Nanobody variants against a RelE/ParE family toxin

The target is a type II toxin-antitoxin system RelE/ParE family toxin from Bacteroidota.

Target sequence: MEITVRKSFVKELQKLPSKIQQSVREILDELEQALDLESSGVDYKYMEGQKKGQNYYRIRVGGWRMGVEYKPPVDEQTAAAIVITILSRGDIYKKFPPK

Starting nanobody, numbered sequentially along the chain: EVQLVESGGGVVQPGGSLRLSCAASGFTFSSYDMSWVRQAPGKGPEWVSSIHGSGDLTLYADSVKGRFTISRDNSKNTLYLQMNSLRPEDTALYYCARDSKSGKPFEYDYSSQGTLVTVSS

A model of the two together, with the target as the first chain:
Amino acid sequence: MEITVRKSFVKELQKLPSKIQQSVREILDELEQALDLESSGVDYKYMEGQKKGQNYYRIRVGGWRMGVEYKPPVDEQTAAAIVITILSRGDIYKKFPPK
Amino acid sequence: EVQLVESGGGVVQPGGSLRLSCAASGFTFSSYDMSWVRQAPGKGPEWVSSIHGSGDLTLYADSVKGRFTISRDNSKNTLYLQMNSLRPEDTALYYCARDSKSGKPFEYDYSSQGTLVTVSS
């Protein structure tokens, strides 16, 4: 699928230990090679309580969580994910998705 | 034929700066993640930094973050490493590498010969 990253996500990622940075890279490569989120093998969960038309997930990376917006494949459109943020396990459920 | 040719190594005092370049040819440069790796005398290879094919994601080893900056110019097929605030422990052979398409970290399918960086104490 197509992967886009927000600049703010990159800045937050660089503050984290290099082990987490490498784990994120592995997960992004798995997503890029996958046809959809379900086939990627990443540890994902749907974010509860979101508005109609939103499709936000979090992906586990050790003690951290990546907040993503997922666009599943529709017709001839390739699946896509926008990586918005990386936060601690506790913080992701408080601060993501954006309102 | 895939070729990676690095330059910019040399001798520098502690606190100094160097900029390494890596010219790539023989493949679609923008389609590959690229890395810098270093090897100090008598030690194994140490990953330094990586950059995504698009240039939008950069990663750093804990030992260099805040001091080194990886970049690429896909129009010139060139990878860069700006090294600031150099320390004696940064002394090593530095080489650029093309990351494999497998997505596994530290898996490279081509590498340059390397350029020596010496930081005198």

Every statement about binding here is computed from predicted structures, and neither the structures nor the outcomes are measured.

The first candidate carries P105A, in the nanobody's CDR3 loop, and predicted affinity falls. In the starting design, P105 rests against Q22 on a target helix. The alanine variant has no reliable pose, so its contacts are unknown, but a lone methyl group plausibly offers less packing than the proline ring. The starting design remains the best design so far.

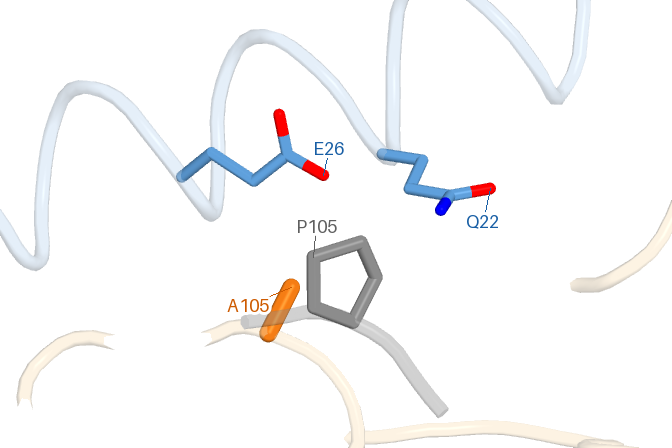
P105A beside target Q22 and E26, with the old side chain in gray, the new one in orange and target residues in blue. Dashes in these pictures mark polar contacts in a single prediction; only those that persist from model to model count as bonds in the text.

With S35Q, at the end of CDR1, predicted affinity falls sharply. The small S35 only grazes target R25, and the glutamine variant cannot be placed with confidence. A reasonable inference is that a longer side chain crowds R25, which forms salt bridges with nanobody D33 and D99. Serine stays.

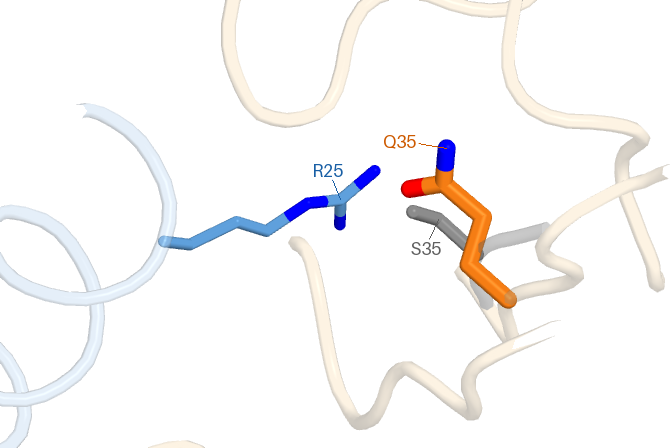
S35Q shown with target R25.

P105R leaves predicted affinity about where it was. Proline's packing against target Q22 gives way to arginine's packing against target E26, one helical turn along. A long, flexible, positive side chain suits an acidic neighbor, and the new contact may make up for the old one. With no clear gain, the mutation is not carried forward.

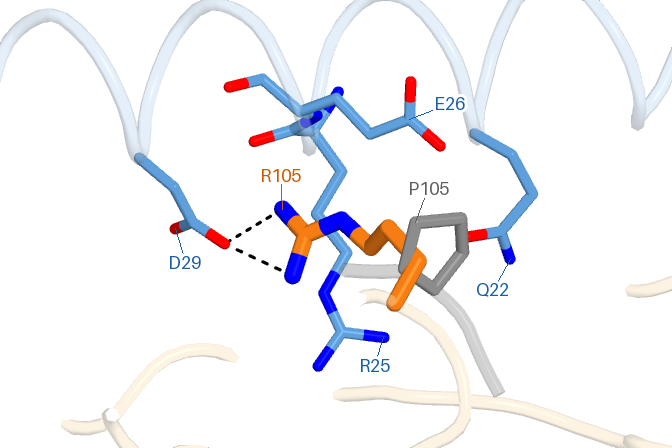
P105R among target Q22, R25, E26 and D29.

Predicted affinity falls a long way with L59V, on the strand leaving CDR2. L59 lies against three target residues, L13, Q21 and R25, where it can cover both a hydrophobic side chain and the carbon stems of polar ones. The variant gives no dependable pose. Valine is also hydrophobic, but it is shorter and branches nearer the backbone, so it probably cannot span the same site. Leucine is kept.

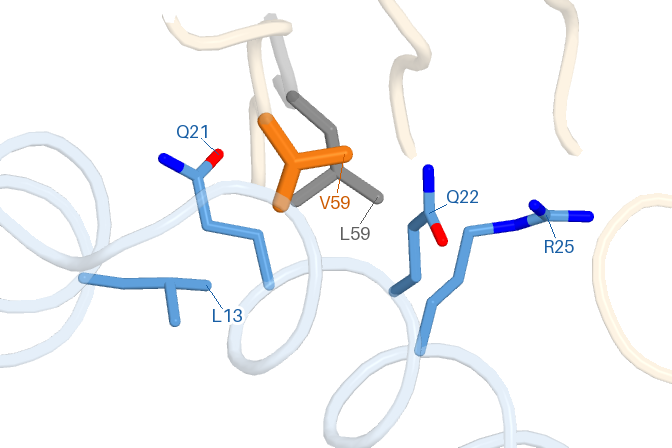
L59V with target L13, Q21, Q22 and R25.

The next candidate, P105Y, brings a large fall in predicted affinity. Its pose is too uncertain to show what replaces proline's contact with target Q22. Size alone is a poor explanation, since arginine is tolerated. More likely, a broad, rigid ring cannot adapt to the helix surface as a flexible chain can, while alanine offers too little contact. P105 stays.

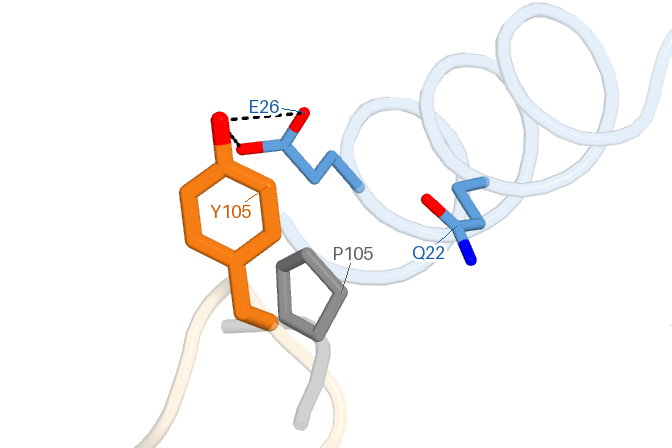
P105Y next to target Q22 and E26.

G103N adds a side chain in the middle of CDR3, and predicted affinity falls. G103 makes only glancing contact with target E26 and D29, and the asparagine variant has no trustworthy pose. Glycine takes up little room and allows backbone angles that other residues resist, either of which could matter here. The mutation is dropped.

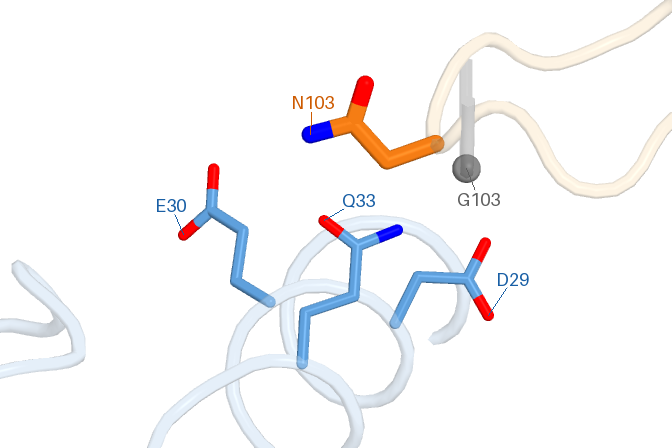
G103N near target D29, E30 and Q33.

For T58L, at the end of CDR2, predicted affinity holds roughly steady. T58 hydrogen-bonds to target Q14 through both its backbone and its side chain, whereas leucine keeps only the backbone bond. This suggests that threonine's hydroxyl adds little on balance, or that leucine compensates in a way the contacts do not show. The best design so far is unchanged.

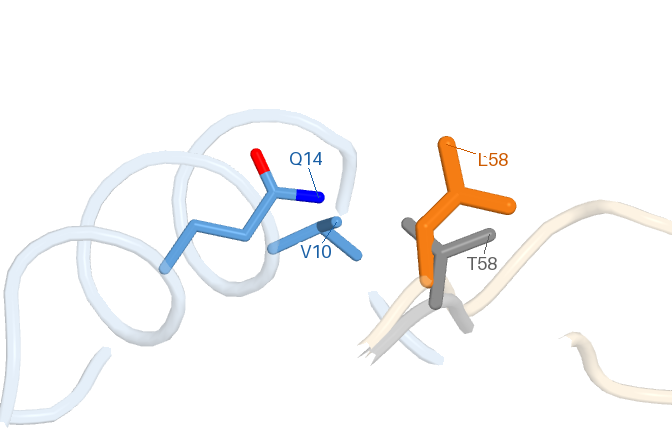
T58L alongside target V10 and Q14.

When L57D is made in CDR2, predicted affinity falls steeply. L57 lightly touches target F9, V10, L13 and L28, all of them hydrophobic. No reliable pose is found for the variant, but aspartate would presumably have to shed water beside this oily patch with nothing there to balance its charge. Leucine is retained.

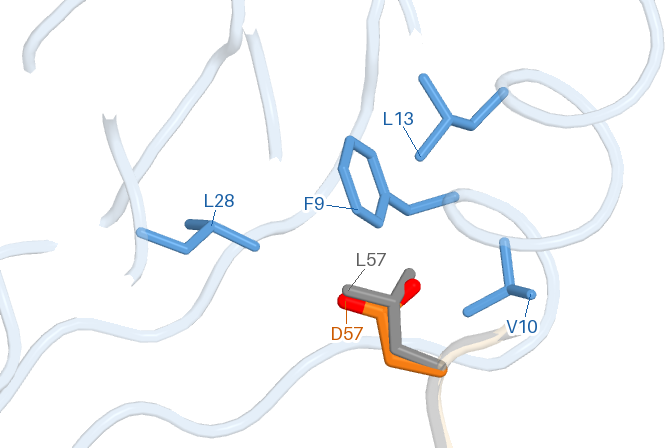
L57D laid onto the earlier design's pose, with target F9, V10, L13 and L28.

L57F puts an aromatic ring at the same position, and predicted affinity falls, though less than with aspartate. Whether the ring keeps leucine's light contacts with the target's hydrophobic patch is unclear, because the pose is uncertain. The two results suggest that the patch selects for shape as well as nonpolar character. This candidate is also set aside.

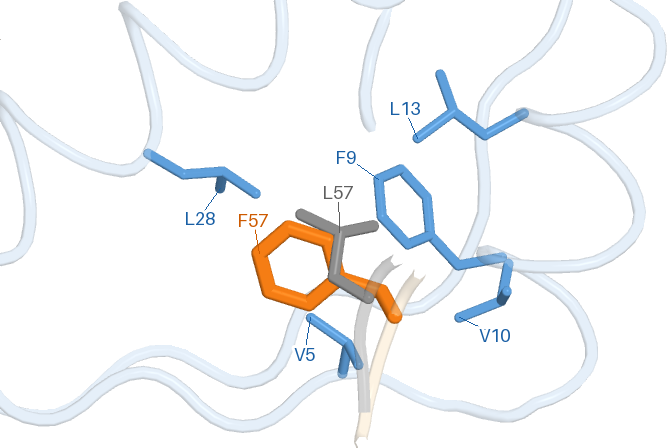
L57F with target V5, F9, V10, L13 and L28.

Predicted affinity falls with L59E. Leucine's packing on target L13, Q21 and R25 is given up, and no firm pose shows what takes its place. A carboxylate is a poor match for L13. The loss is smaller than with valine, perhaps because glutamate keeps more reach and has the positive R25 nearby. L59 remains.

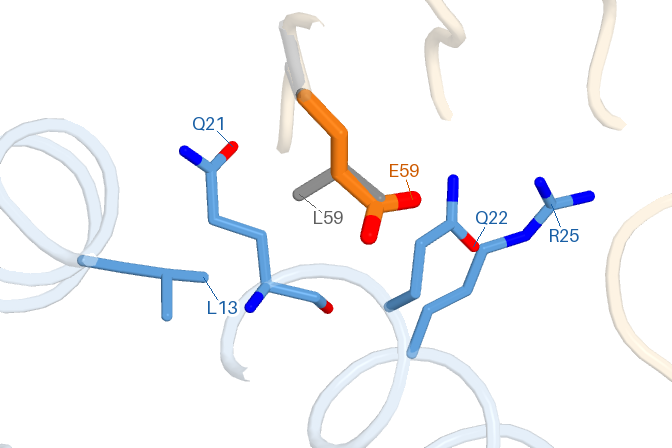
L59E laid onto the earlier design's pose, with target L13, Q21, Q22 and R25.

The G103I candidate shows a heavy fall in predicted affinity. Glycine just brushes target E26 and D29, while the isoleucine variant cannot be positioned reliably. Isoleucine is bulky, nonpolar and less able than asparagine to take glycine-like backbone angles, so its greater cost fits the idea of a tight turn near a polar surface. The starting design is still the best design so far.

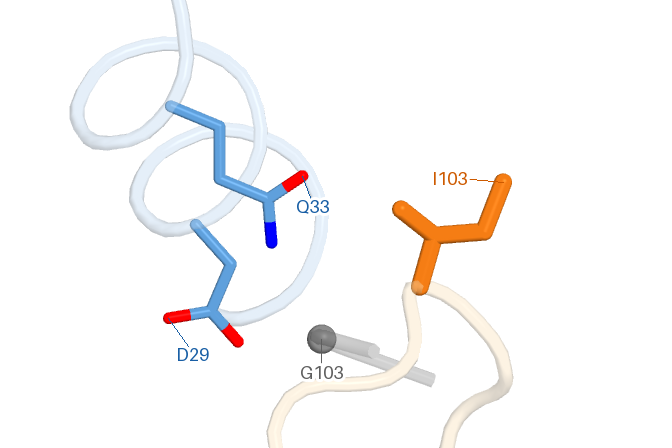
G103I laid onto the earlier design's pose, with target D29 and Q33.

With T58S, predicted affinity rises. Serine keeps both the backbone and the side-chain hydrogen bonds that threonine makes to target Q14, so the contacts do not explain the gain. Losing the branch next to the backbone may ease the local fit. If so, leucine could have gained the same relief while paying for it with the lost hydroxyl. This candidate becomes the best design so far.

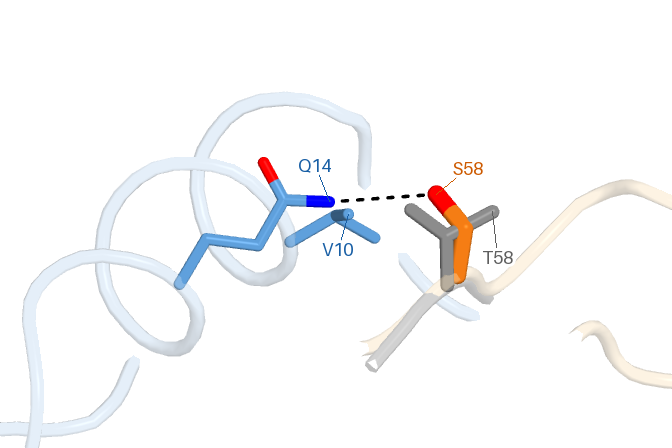
T58S alongside target V10 and Q14.

F106G is made in CDR3 on top of T58S, and predicted affinity rises again. F106 leans on target Q22, whereas glycine has no lasting contact with the target. A lost contact does not account for an improvement. Possibly the ring constrains the loop, and removing it lets neighboring residues settle better against the helix. Both mutations are carried forward.

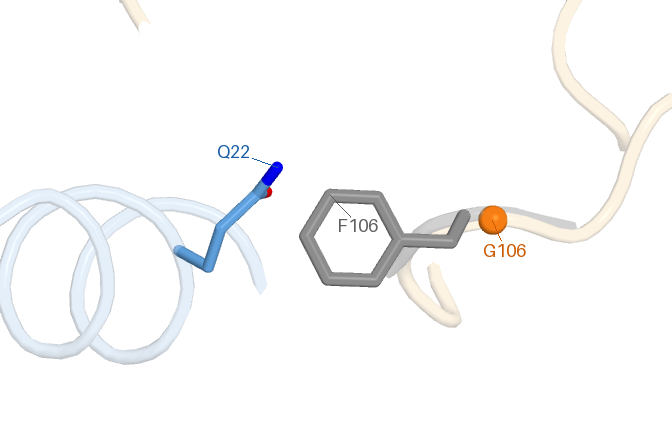
F106G shown with target Q22.

Adding D33W, in CDR1, makes predicted affinity rise further. D33 forms a salt bridge with target R25, but also sits close to the like charge of target D29. Tryptophan instead packs against R25 and hydrogen-bonds to D29. An indole suits this pair, with a flat face for the arginine and an NH for the carboxylate. Relief of the repulsion and the new contacts probably outweigh the lost salt bridge, especially as nanobody D99 still pairs with R25. D33W joins the best design so far.

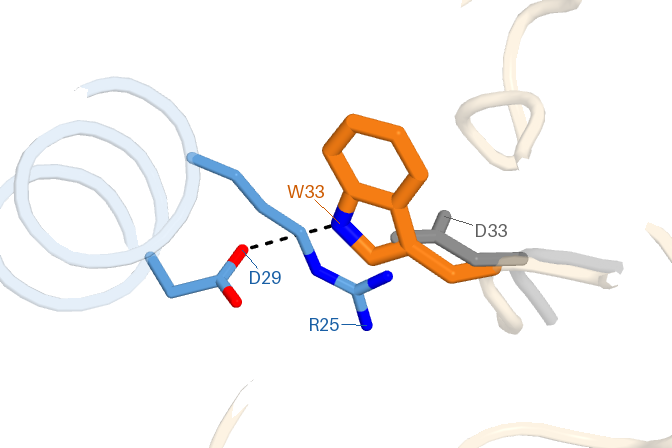
D33W with target R25 and D29.

Predicted affinity is essentially unchanged by K104A, in CDR3. K104 only skims target E26, and alanine makes no persistent target contact. Despite their opposite charges, the lysine and glutamate appear to contribute little as a pair. The mutation is not kept.

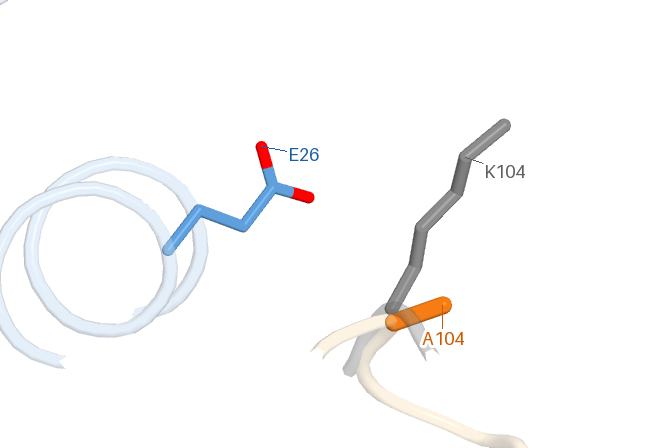
K104A near target E26.

D56N, in CDR2, also leaves predicted affinity about level. In the best design so far, D56 has only faint contact with target V5 and V10, and asparagine behaves the same way. The two side chains are similar in shape, and the charge seems to matter little here. D56 stays.

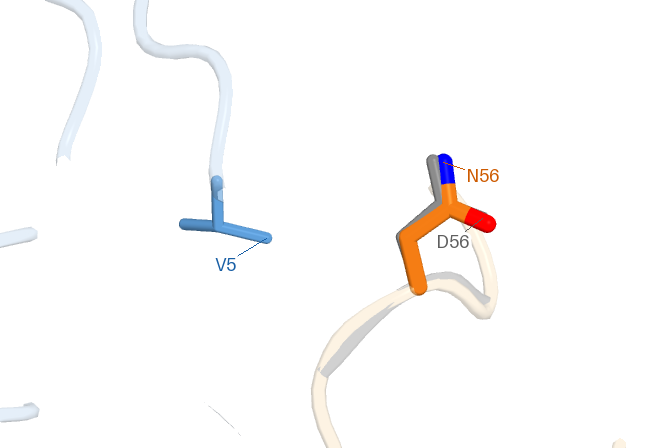
D56N beside target V5.

The best design overall combines D33W, T58S and F106G. Its predicted affinity is far above that of the start, and its interface is modelled with confidence.

Final sequence: EVQLVESGGGVVQPGGSLRLSCAASGFTFSSYWMSWVRQAPGKGPEWVSSIHGSGDLSLYADSVKGRFTISRDNSKNTLYLQMNSLRPEDTALYYCARDSKSGKPGEYDYSSQGTLVTVSS

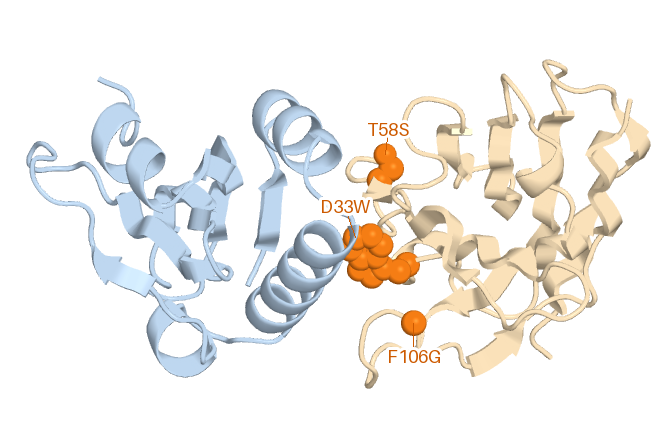
The whole final complex, with the target in pale blue, the nanobody in pale orange and the side chains that differ from the start as orange spheres.

The predictions favor a binder that surrounds target R25 while avoiding negative charge beside target D29. On the nanobody, that means tryptophan at 33 to pack on R25 and hydrogen-bond to D29, with the acidic D99 supplying the salt bridge. Leucine is preferred among the residues tried at 59, against target L13, Q21 and R25, and at 57, against target V10. Nanobody P105 lies along target Q22, R25 and E26, and arginine is tolerated in its place in the starting design. Glycine is favored at 103 and 106, as is a small hydroxyl side chain at 58, facing target Q14.

Several unvaried nanobody residues complete the modelled interface. W47 packs against target Q22, while H52, Y60, D62, K65 and K101 hydrogen-bond to target E32, Q21, S18, L16 and Q33, respectively. Nanobody positions 56 and 104 accept the neutral replacements tried. The predictions argue against an acid at 57 or 59, a shorter branched residue at 59, an aromatic ring at 57 or 105, alanine at 105, and added bulk at 35 or 103, even though those two positions hardly touch the target.